# An antibody Fv against a LysR-family regulator, mutation by mutation

The target, a LysR-family regulatory helix-turn-helix protein from Alphaproteobacteria (possibly a single domain of it): MHLRTERSDVNMNLLRSFCVIAEEKGITAAAKRLRMSQPSVSLALQRLEEQLGCQLVFRGSRHFALTRRGERIYQECAEILRGVHRIAELSQEHSDEAYGTLTLSVISRLRSGLLD

The starting antibody Fv, with its heavy-chain and light-chain variable domains: VH: EVQLQESGPSLVKPSQTLSLTCSVTGDPESVTYVSWIRKFPGNKLEYMGYIEIDGETYYHPSLKSRISITRDTSKNQHYLQLSSVTTEDTATYYCANDSGSYWGEGTLVTVSA VL: DIVLTQSPATLSVTPGDSVSLSCRASQSVSKFLHWYQQKSHESPRLLIKYTTQLESGIPSRFSGSGSGTDFTLSINSVETEDFGMYFCQQVRQDPDTFGGGTKLEIK

Predicted structure:
């Protein structure tokens, strides 16, 4: 039995990759959207499933499908990513200045803080 | 297109075991788990439990000592067993797929002496 | 168990009216709330999942809103086929629970 009481340690990048896999309904399209190789995307999914101790996506199915736990996790991830996007939009609207380094720093800090 | 259909006895005596089958047809490979839900007289719905593709189950706490949900993937059938029934178990029993997009027609089970 | 309280218990309307049905949770369910329609002698039909996501094949006159503990199903310009029972379901915390229902009936 795997204890999952430390879910707060889950890597945000793995969650983001999973959310894109679910939205694109497959590894191939997700890899294109993430600008990653298909093996890297598949590995990210595998690592997330190992960290959570549960399967999120059915393998061997003719059609792409999430498990019940996968669907719940996807819905949580989608809400988190929408929140991150809104924060980035507020930063751009408030400053009205395009400063790429600042924008990246804000997103990186907020992504790390959301997992903590 | 997925179809679910409940089958089993419509009348069960108190203290017996209620056994129902949910048959999945159409596109059974697209169904990743099946839930059992019942509707009591007076329109109260109760979620009874489910079984996922890896065999993990969930049971409502009030039913945990009496319920068993199993499946036979080769037959695309799911089974509900509820032991030691009383008249309070009289309800229409449904099976539904993941997300609740497809429900069976429901089968009324009456528990009466 | 999370209790869902639906109101009103019965809503009598004329076709063409716009209506709102309420579902209130005893504690936050975030956005993990579904809406179903059930007509006489039929199985429940999923209308809305996750508060706002309209299920495929459901007319756009149905919409959902809310978050946390207060949720609303809206029907813009009720049609004759819309009369029946409406249930909310929370899927945030096991066990899943349902509201007691709102009956939408012709005035």
């Amino acid at each position: 039995m795997h204890l999952r009481t430390e879910r707060s340690d889950v890597n945000m990048n793995l969650l983001r990759s999973f959310c894109v896999i679910a939205e694109e309904k497959g590894i191939t399209a997700a890899a294109k959207r993430l600008r990653m190789s298909q093996p890297s995307v598949s590995l990210a999914l595998q690592r997330l499933e190992e960290q959570l101790g549960c399967q999120l996506v059915f393998r061997g199915s003719r059609h792409f499908a999430l498990t019940r736990r996968g669907e719940r996790i996807y819905q949580e991830c989608a809400e988190i990513l929408r929140g991150v996007h809104r924060i980035a939009e507020l930063s751009q609207e408030h400053s009205d200045e395009a400063y790429g380094t600042l924008t990246l720093s804000v997103i990186s800090r907020l992504r790390s803080g959301l997992l903590d | 297109e997925v179809q679910l259909q409940e089958s089993g006895p419509s009348l069960v005596k108190p203290s017996q075991t209620l056994s129902l089958t949910c048959s999945v047809t159409g596109d059974p490979e697209s169904v990743t788990y099946v839930s059992w839900i019942r509707k009591f007289p007076g329109n109260k719905l109760e979620y009874m439990g489910y079984i996922e593709i890896d065999g993990e189950t969930y049971y409502h706490p009030s039913l945990k000592s009496r319920i068993s949900i199993t499946r036979d993937t080769s037959k695309n059938q799911h089974y509900l067993q509820l032991s030691s029934v009383t008249t309070e178990d009289t309800a229409t029993y449904y099976c539904a797929n993941d997300s609740g997009s497809y429900w069976g027609e429901g089968t009324l089970v009456t528990v009466s002496a | 168990d999370i209790v869902l309280t639906q109101s009103p218990a019965t809503l009598s309307v004329t076709p063409g009216d716009s209506v709102s049905l309420s579902c209130r949770a005893s504690q936050s369910v975030s956005k993990f709330l579904h809406w179903y329609q059930q007509k006489s002698h039929e199985s429940p039909r999923l209308l809305i999942k996750y508060t706002t996501q309209l299920e495929s094949g459901i007319p756009s006159r149905f919409s959902g809103s809310g978050s946390g503990t207060d949720f609303t199903l809206s029907i813009n310009s009720v049609e004759t086929e819309d009369f029946g029972m409406y249930f909310c379901q929370q899927v945030r915390q096991d066990p899943d629970t349902f509201g007691g229902g709102t009956k939408l009936e012709i005035k």

The site on the target has two parts. Q55, F58, R62, H63, A65, L66 and T67 lie in loops, while R68, E71, R72, Q75, E76 and E79 form a helical surface rich in charged side chains. Residues are numbered sequentially along each chain, so antibody positions follow no standard scheme.

Every structure and every effect on binding described here is a computed prediction, not a measurement. Each step is compared with the parent sequence, meaning the best design up to that point. The first parent is the starting Fv, which the modelling cannot place reliably on the target.

## Step 1: Light-chain F32W

Light-chain F32, in CDR-L1, has no assignable contacts because the parent's placement is uncertain. Replacing it with the larger tryptophan is predicted to impair binding. The variant is not reliably placed either, so any objection to the extra bulk is conjecture. The parent sequence stays.

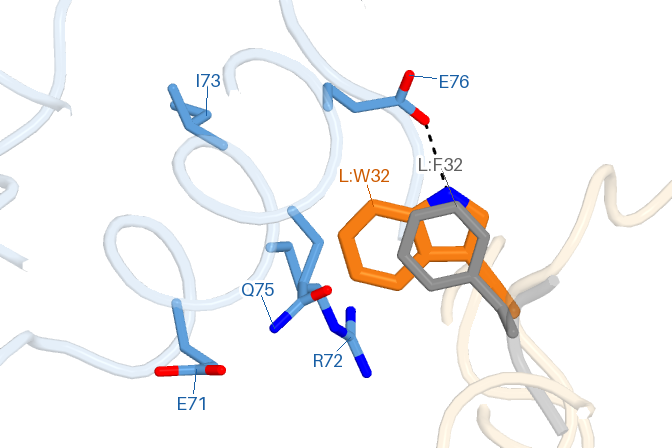
Light-chain F32W with target E71, R72, I73, Q75 and E76, showing the old side chain in gray, the new one in orange and the target's residues in blue. The close-ups each come from a single predicted structure, whose polar contacts are dashed; the text counts only contacts that most of the models share.

## Step 2: Heavy-chain T32D

This mutation puts a negative charge in CDR-H1, in place of a small, neutral threonine whose partners are unknown. It is predicted to be deleterious and is dropped. Aspartate is costly to strip of water, which could matter, but there is no trustworthy interface to check that against.

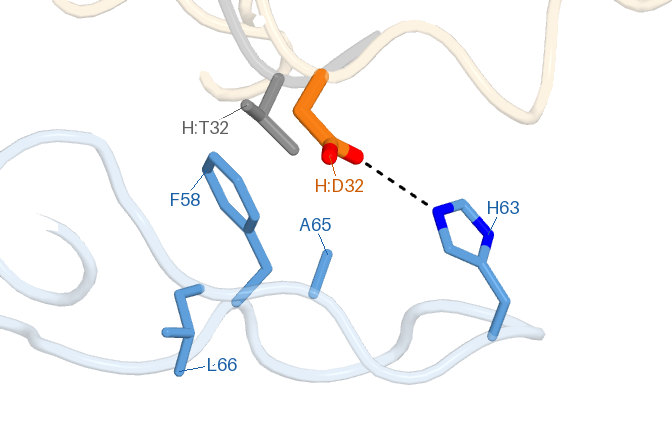
Heavy-chain T32D with target F58, H63, A65 and L66.

## Step 3: Heavy-chain Y33D

The next CDR-H1 residue, Y33, also has no established contacts. Exchanging it for aspartate is predicted to weaken binding, so the tyrosine stays. The complex remains ill-defined, although losing a broad aromatic surface is a plausible cost.

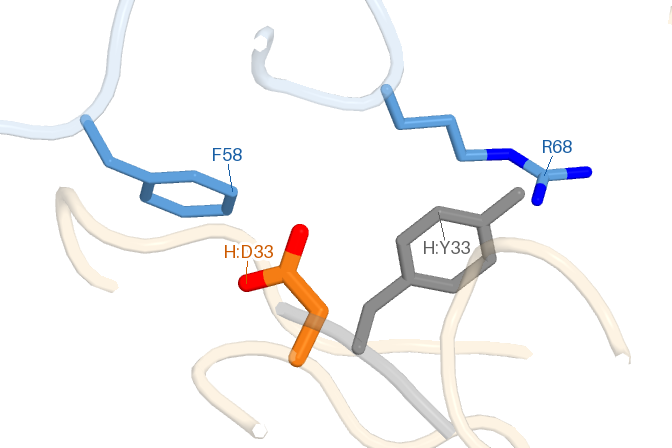
Heavy-chain Y33D with target F58 and R68.

## Step 4: Heavy-chain E52F/I53L and light-chain R92F

Two charged residues, in CDR-H2 and CDR-L3, become phenylalanines, and a CDR-H2 isoleucine becomes leucine. None of the three has a known partner in the parent. The combination is predicted to impair binding and is discarded. With simultaneous changes and no settled pose, the loss cannot be assigned to any one of them.

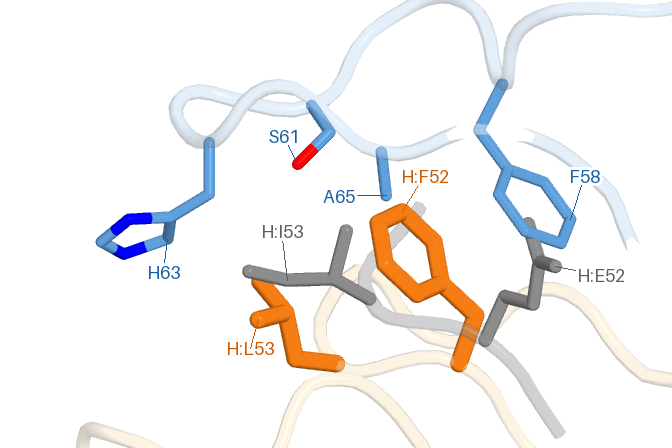
Heavy-chain E52F/I53L with target F58, S61, H63 and A65, the old binder superimposed on the new pose.

## Step 5: Light-chain D96I

Here a CDR-L3 aspartate, with no contacts yet defined, gives way to a branched hydrocarbon. The change is predicted to be deleterious, and D96 is retained. The acid may be useful against a site containing arginines, though neither model is firm enough to show it.

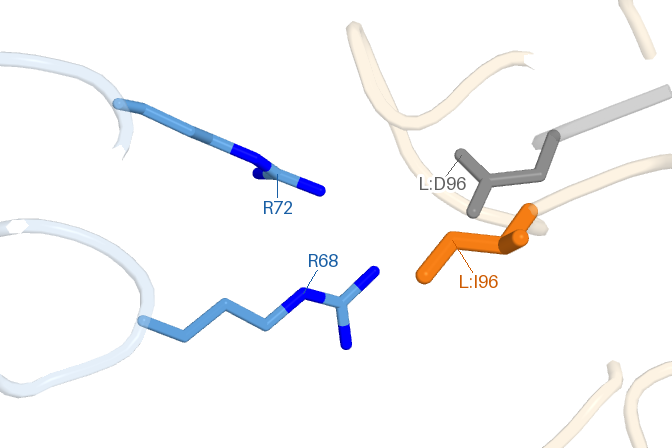
Light-chain D96I with target R68 and R72.

## Step 6: Light-chain Q53E

Q53 sits in CDR-L2, its partners undetermined, and glutamate keeps its shape while adding a charge. The mutation is predicted to be neutral. The Fv still has no dependable position, so this says little about what the residue does, and the parent sequence is unchanged.

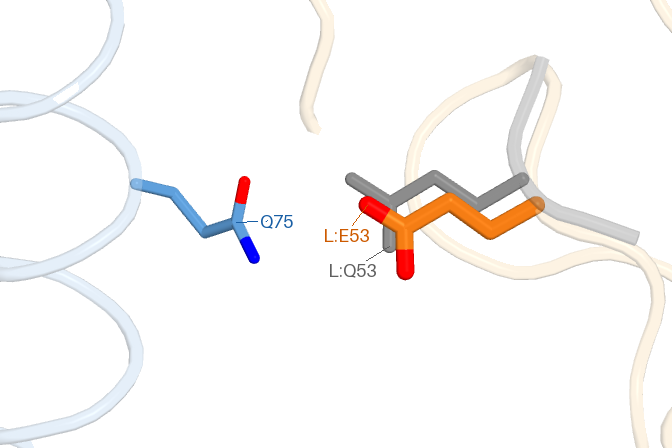
Light-chain Q53E with target Q75.

## Step 7: Light-chain R92P

Proline replaces R92 of CDR-L3, another residue without assignable contacts. This is predicted to weaken binding and is not kept. Proline restricts the backbone and removes its amide hydrogen, which might disturb the loop, but the uncertain pose offers no explanation of its own.

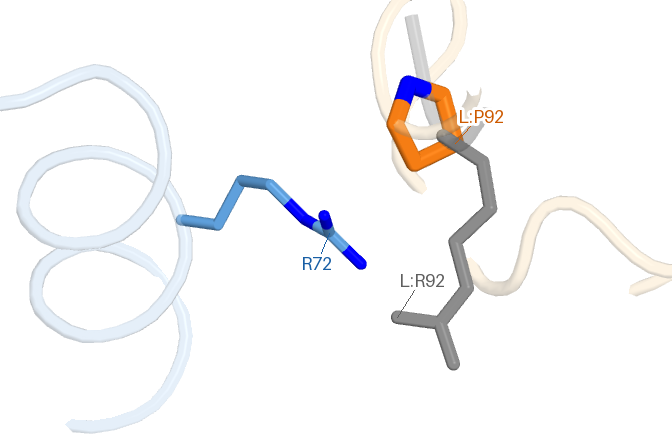
Light-chain R92P with target R72, the old binder superimposed on the new pose.

## Step 8: Light-chain Y50H

What Y50 of CDR-L2 touches is unresolved in this parent. Histidine, with its smaller and more polar ring, is predicted to impair binding, and the tyrosine remains. Reduced hydrophobic surface is a possible cause, though the variant yields no reliable contacts.

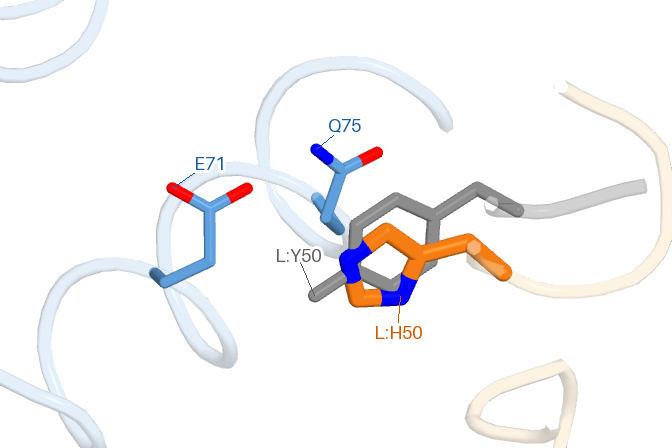
Light-chain Y50H with target E71 and Q75.

## Step 9: Heavy-chain E29D/E52R and light-chain Q53Y

This step shortens an acid in CDR-H1, reverses a charge in CDR-H2 and adds a ring to CDR-L2, all at positions with unknown partners. Together the mutations are predicted to be deleterious, and none is carried forward. No convincing complex appears, and their separate effects cannot be untangled.

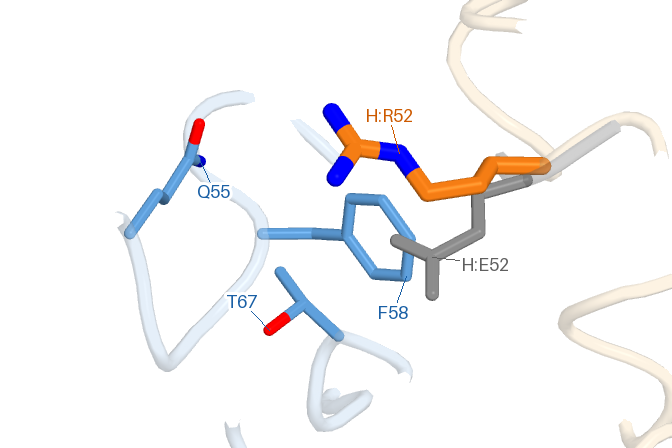
Heavy-chain E52R with target Q55, F58 and T67, the old binder superimposed on the new pose.

## Step 10: Light-chain D94L

D94, a CDR-L3 aspartate with no defined contacts, becomes leucine, which is similar in shape but nonpolar. The mutation is predicted to improve binding, and the variant becomes the parent sequence.

The Fv now adopts a credible pose, with light-chain L94 resting against target R68. An arginine has a hydrocarbon stem as well as a charged tip, and leucine may be exploiting that surface. Removing an acid from the loop could also contribute.

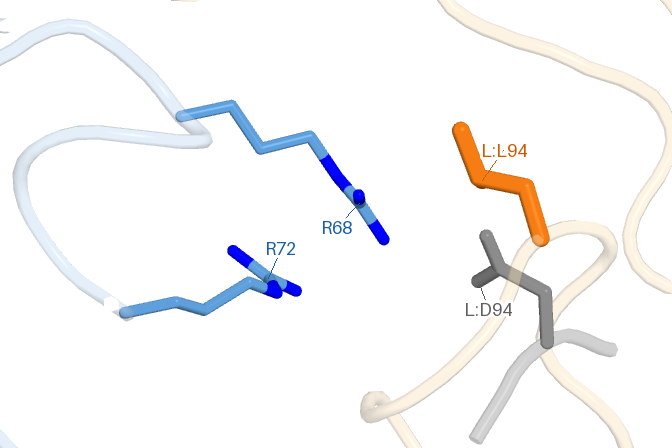
Light-chain D94L with target R68 and R72.

## Step 11: Light-chain Y50H

The histidine substitution is now made in the D94L background, where light-chain Y50 lies against target E71 and Q75. It is predicted to weaken binding severely and is rejected. The reliable pose disappears altogether. As in step 8, the small polar ring seems a poor substitute, perhaps because it cannot cover those two side chains as tyrosine does.

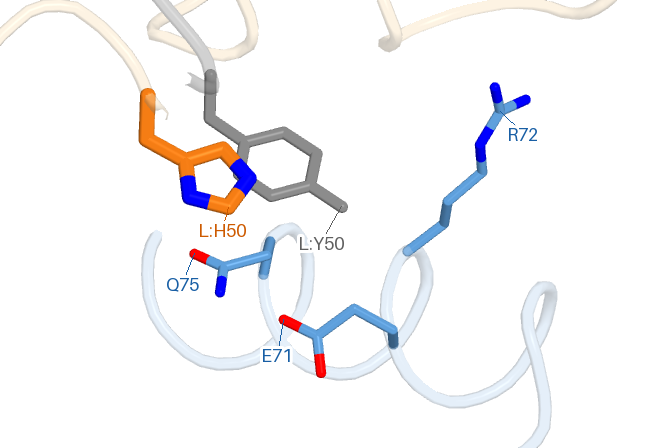
Light-chain Y50H with target E71, R72 and Q75.

## Step 12: Heavy-chain T32A/E52G and light-chain Y50H

Three side chains shrink at once. Heavy-chain T32 and E52 both touch target F58, E52 also hydrogen-bonds to the backbone of target R68, and light-chain Y50 covers target E71 and Q75. The set is predicted to be strongly deleterious, and the parent stands.

Again the Fv cannot be placed with confidence. Y50H does that by itself, so the result does not tell us whether the two heavy-chain mutations are tolerated.

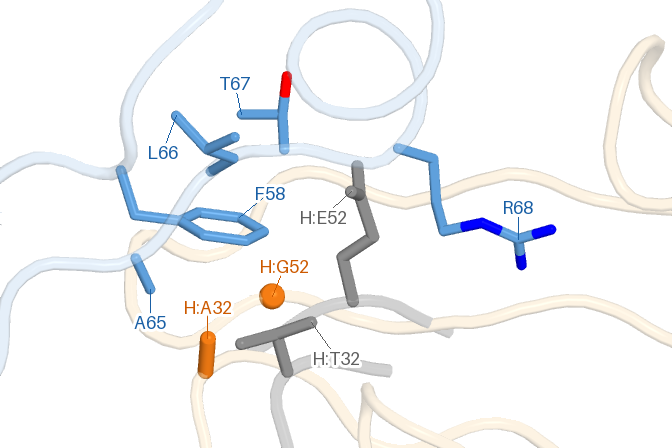
Heavy-chain T32A/E52G with target F58, A65, L66, T67 and R68.

## Step 13: Light-chain Y50L

The tyrosine lying across target E71 and Q75 is this time replaced by an aliphatic residue. Leucine is predicted to impair binding, so it is not adopted.

The pose survives, but L50 reaches only Q75. Light-chain Q53 also loses its hydrogen bond to Q75, and light-chain K31 comes close to target R82, a like charge. Hydrophobicity alone appears insufficient, and a broad, flat ring may be what seats this loop on the helix.

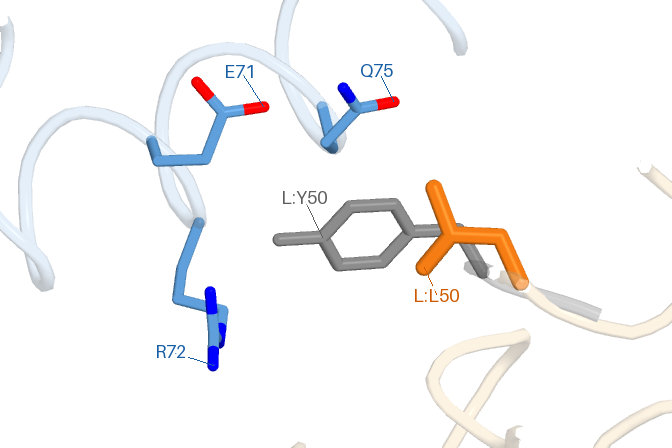
Light-chain Y50L with target E71, R72 and Q75.

## Step 14: Light-chain F32L

In the parent, light-chain F32 leans on target R72 and E76. Changing it to leucine is predicted to strengthen binding substantially, and this variant takes over as the parent sequence.

Although smaller, L32 keeps both contacts and adds target Q75. A compact, flexible side chain probably fits among these helical residues better than a rigid ring does. That reading agrees with the predicted loss from tryptophan in step 1, though that was in an earlier background.

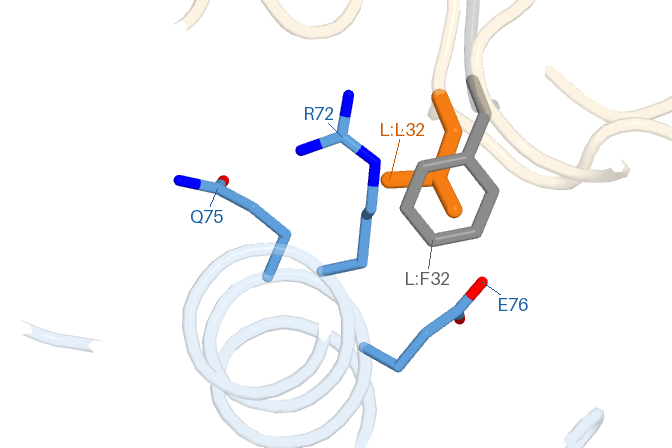
Light-chain F32L with target R72, Q75 and E76.

## Step 15: Light-chain Y50F

In the new parent, light-chain Y50 hydrogen-bonds to target E71 and R72 as well as lying against E71 and Q75. Phenylalanine removes only its hydroxyl. The mutation is predicted to be neutral, and the parent keeps its tyrosine.

F50 loses both hydrogen bonds but preserves the packing. Those bonds therefore seem to add little, perhaps because water serves the charged partners about as well. Taken with histidine and leucine, this suggests that the large, nonpolar aromatic ring is what counts.

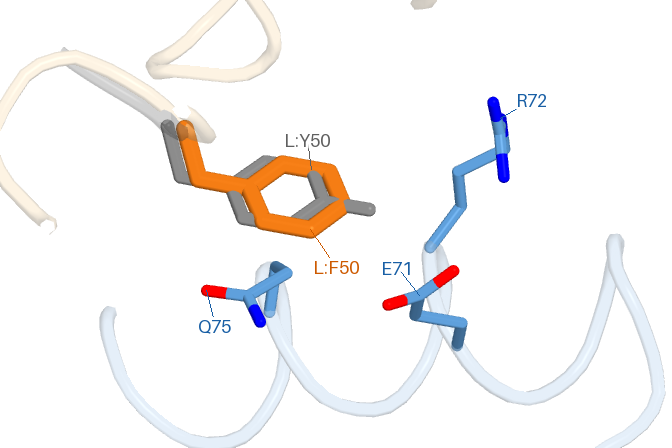
Light-chain Y50F with target E71, R72 and Q75.

## Step 16: Heavy-chain Y33W/S99W and light-chain Y50F

Tryptophans replace heavy-chain Y33, which touches target R68, and S99 of CDR-H3, which hydrogen-bonds to target E71. Light-chain Y50, with its contacts to target E71, R72 and Q75, again becomes phenylalanine. The combination is predicted to be beneficial, and all three mutations enter the parent sequence.

W33 spans R68 and E71, while W99 lies against R68, E71 and R72. F50 now touches only Q75, and light-chain L94 no longer meets R68. Indole rings suit the long stems and flat charged tips of arginines, which may outweigh the lost contacts. Since Y50F alone is predicted to be neutral, the tryptophans are the likelier source of the gain, but neither is tested separately.

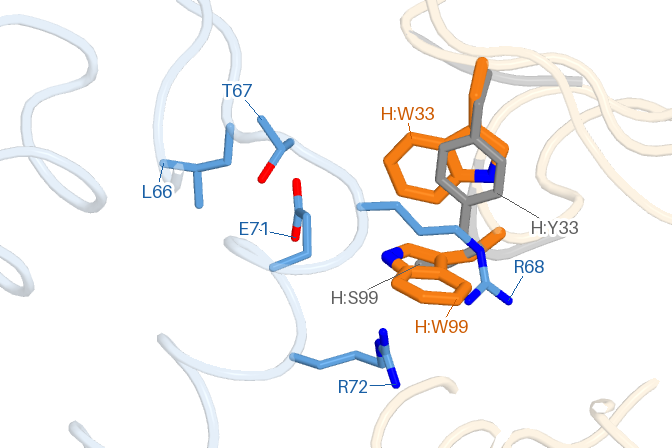
Heavy-chain Y33W/S99W with target L66, T67, R68, E71 and R72.

## Step 17: Light-chain D96N

Light-chain D96 forms a salt bridge with target R68, and asparagine keeps its size while removing its charge. The change is predicted to impair binding sharply, so the aspartate stays.

N96 still hydrogen-bonds to R68, but the salt bridge is gone. Light-chain V91 loses its packing against target R72, and light-chain R92 picks up target G113 and L114, outside the site, which suggests a shifted complex. With rings around it, R68 may particularly need a countercharge. The predicted loss with isoleucine in step 5 also points to the value of the acid.

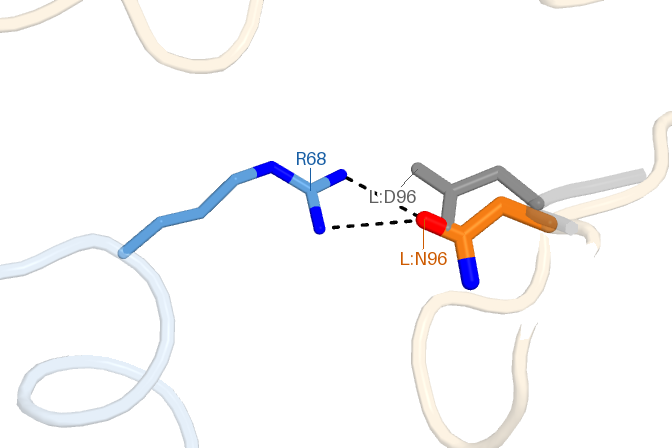
Light-chain D96N with target R68, the old binder superimposed on the new pose.

## The resulting design

The best design is the one from step 16, carrying heavy-chain Y33W/S99W and light-chain F32L/Y50F/D94L. It has a confidently modelled interface and is predicted to bind far better than the starting Fv.

Its sequence: VH: EVQLQESGPSLVKPSQTLSLTCSVTGDPESVTWVSWIRKFPGNKLEYMGYIEIDGETYYHPSLKSRISITRDTSKNQHYLQLSSVTTEDTATYYCANDWGSYWGEGTLVTVSA VL: DIVLTQSPATLSVTPGDSVSLSCRASQSVSKLLHWYQQKSHESPRLLIKFTTQLESGIPSRFSGSGSGTDFTLSINSVETEDFGMYFCQQVRQLPDTFGGGTKLEIK

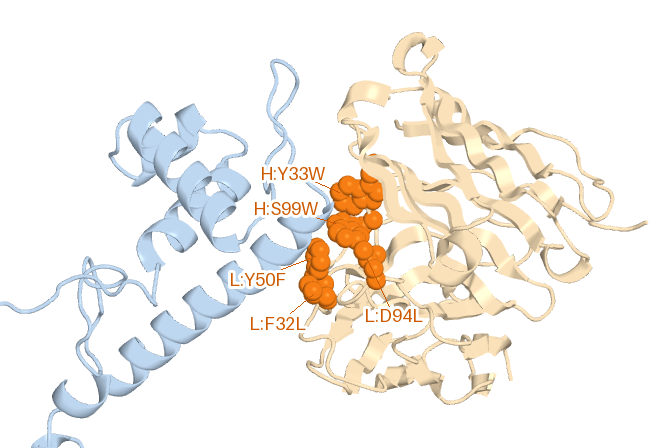
The whole final complex, with the target in pale blue, the binder in pale orange and the side chains that differ from the start as orange spheres.

## What this target wants from a binder

The predictions favor covering the long side chains of the target helix with nonpolar surface while giving target R68 a negative partner. Heavy-chain W33, Y50 and W99 gather around R68, the tryptophans extend over E71, and light-chain D96 supplies the charge. Target R72 meets heavy-chain W99 and hydrogen-bonds to the backbone of light-chain V91 and R92.

Further along the helix, the predictions favor a compact aliphatic residue at light-chain 32, against target R72, Q75 and E76, and tyrosine or phenylalanine at light-chain 50. Light-chain S30 and Q53 add hydrogen bonds to target E76 and Q75, respectively. Leucine is preferred to aspartate at light-chain 94, although its contact with R68 does not persist.

On the loop side, heavy-chain T32, E52, I53 and D54 surround target F58, and E52 also hydrogen-bonds to the backbone of target R68. Heavy-chain E29 makes a salt bridge with target R62 and a hydrogen bond to H63. These contacts are modelled, but their individual worth is largely untested.

Above all, the predictions argue against neutralizing light-chain D96 or putting histidine at light-chain 50. They also disfavor leucine at light-chain 50 and, on the weaker evidence of uncertain poses, tryptophan at light-chain 32, proline at light-chain 92 and aspartate at heavy-chain 32 or 33.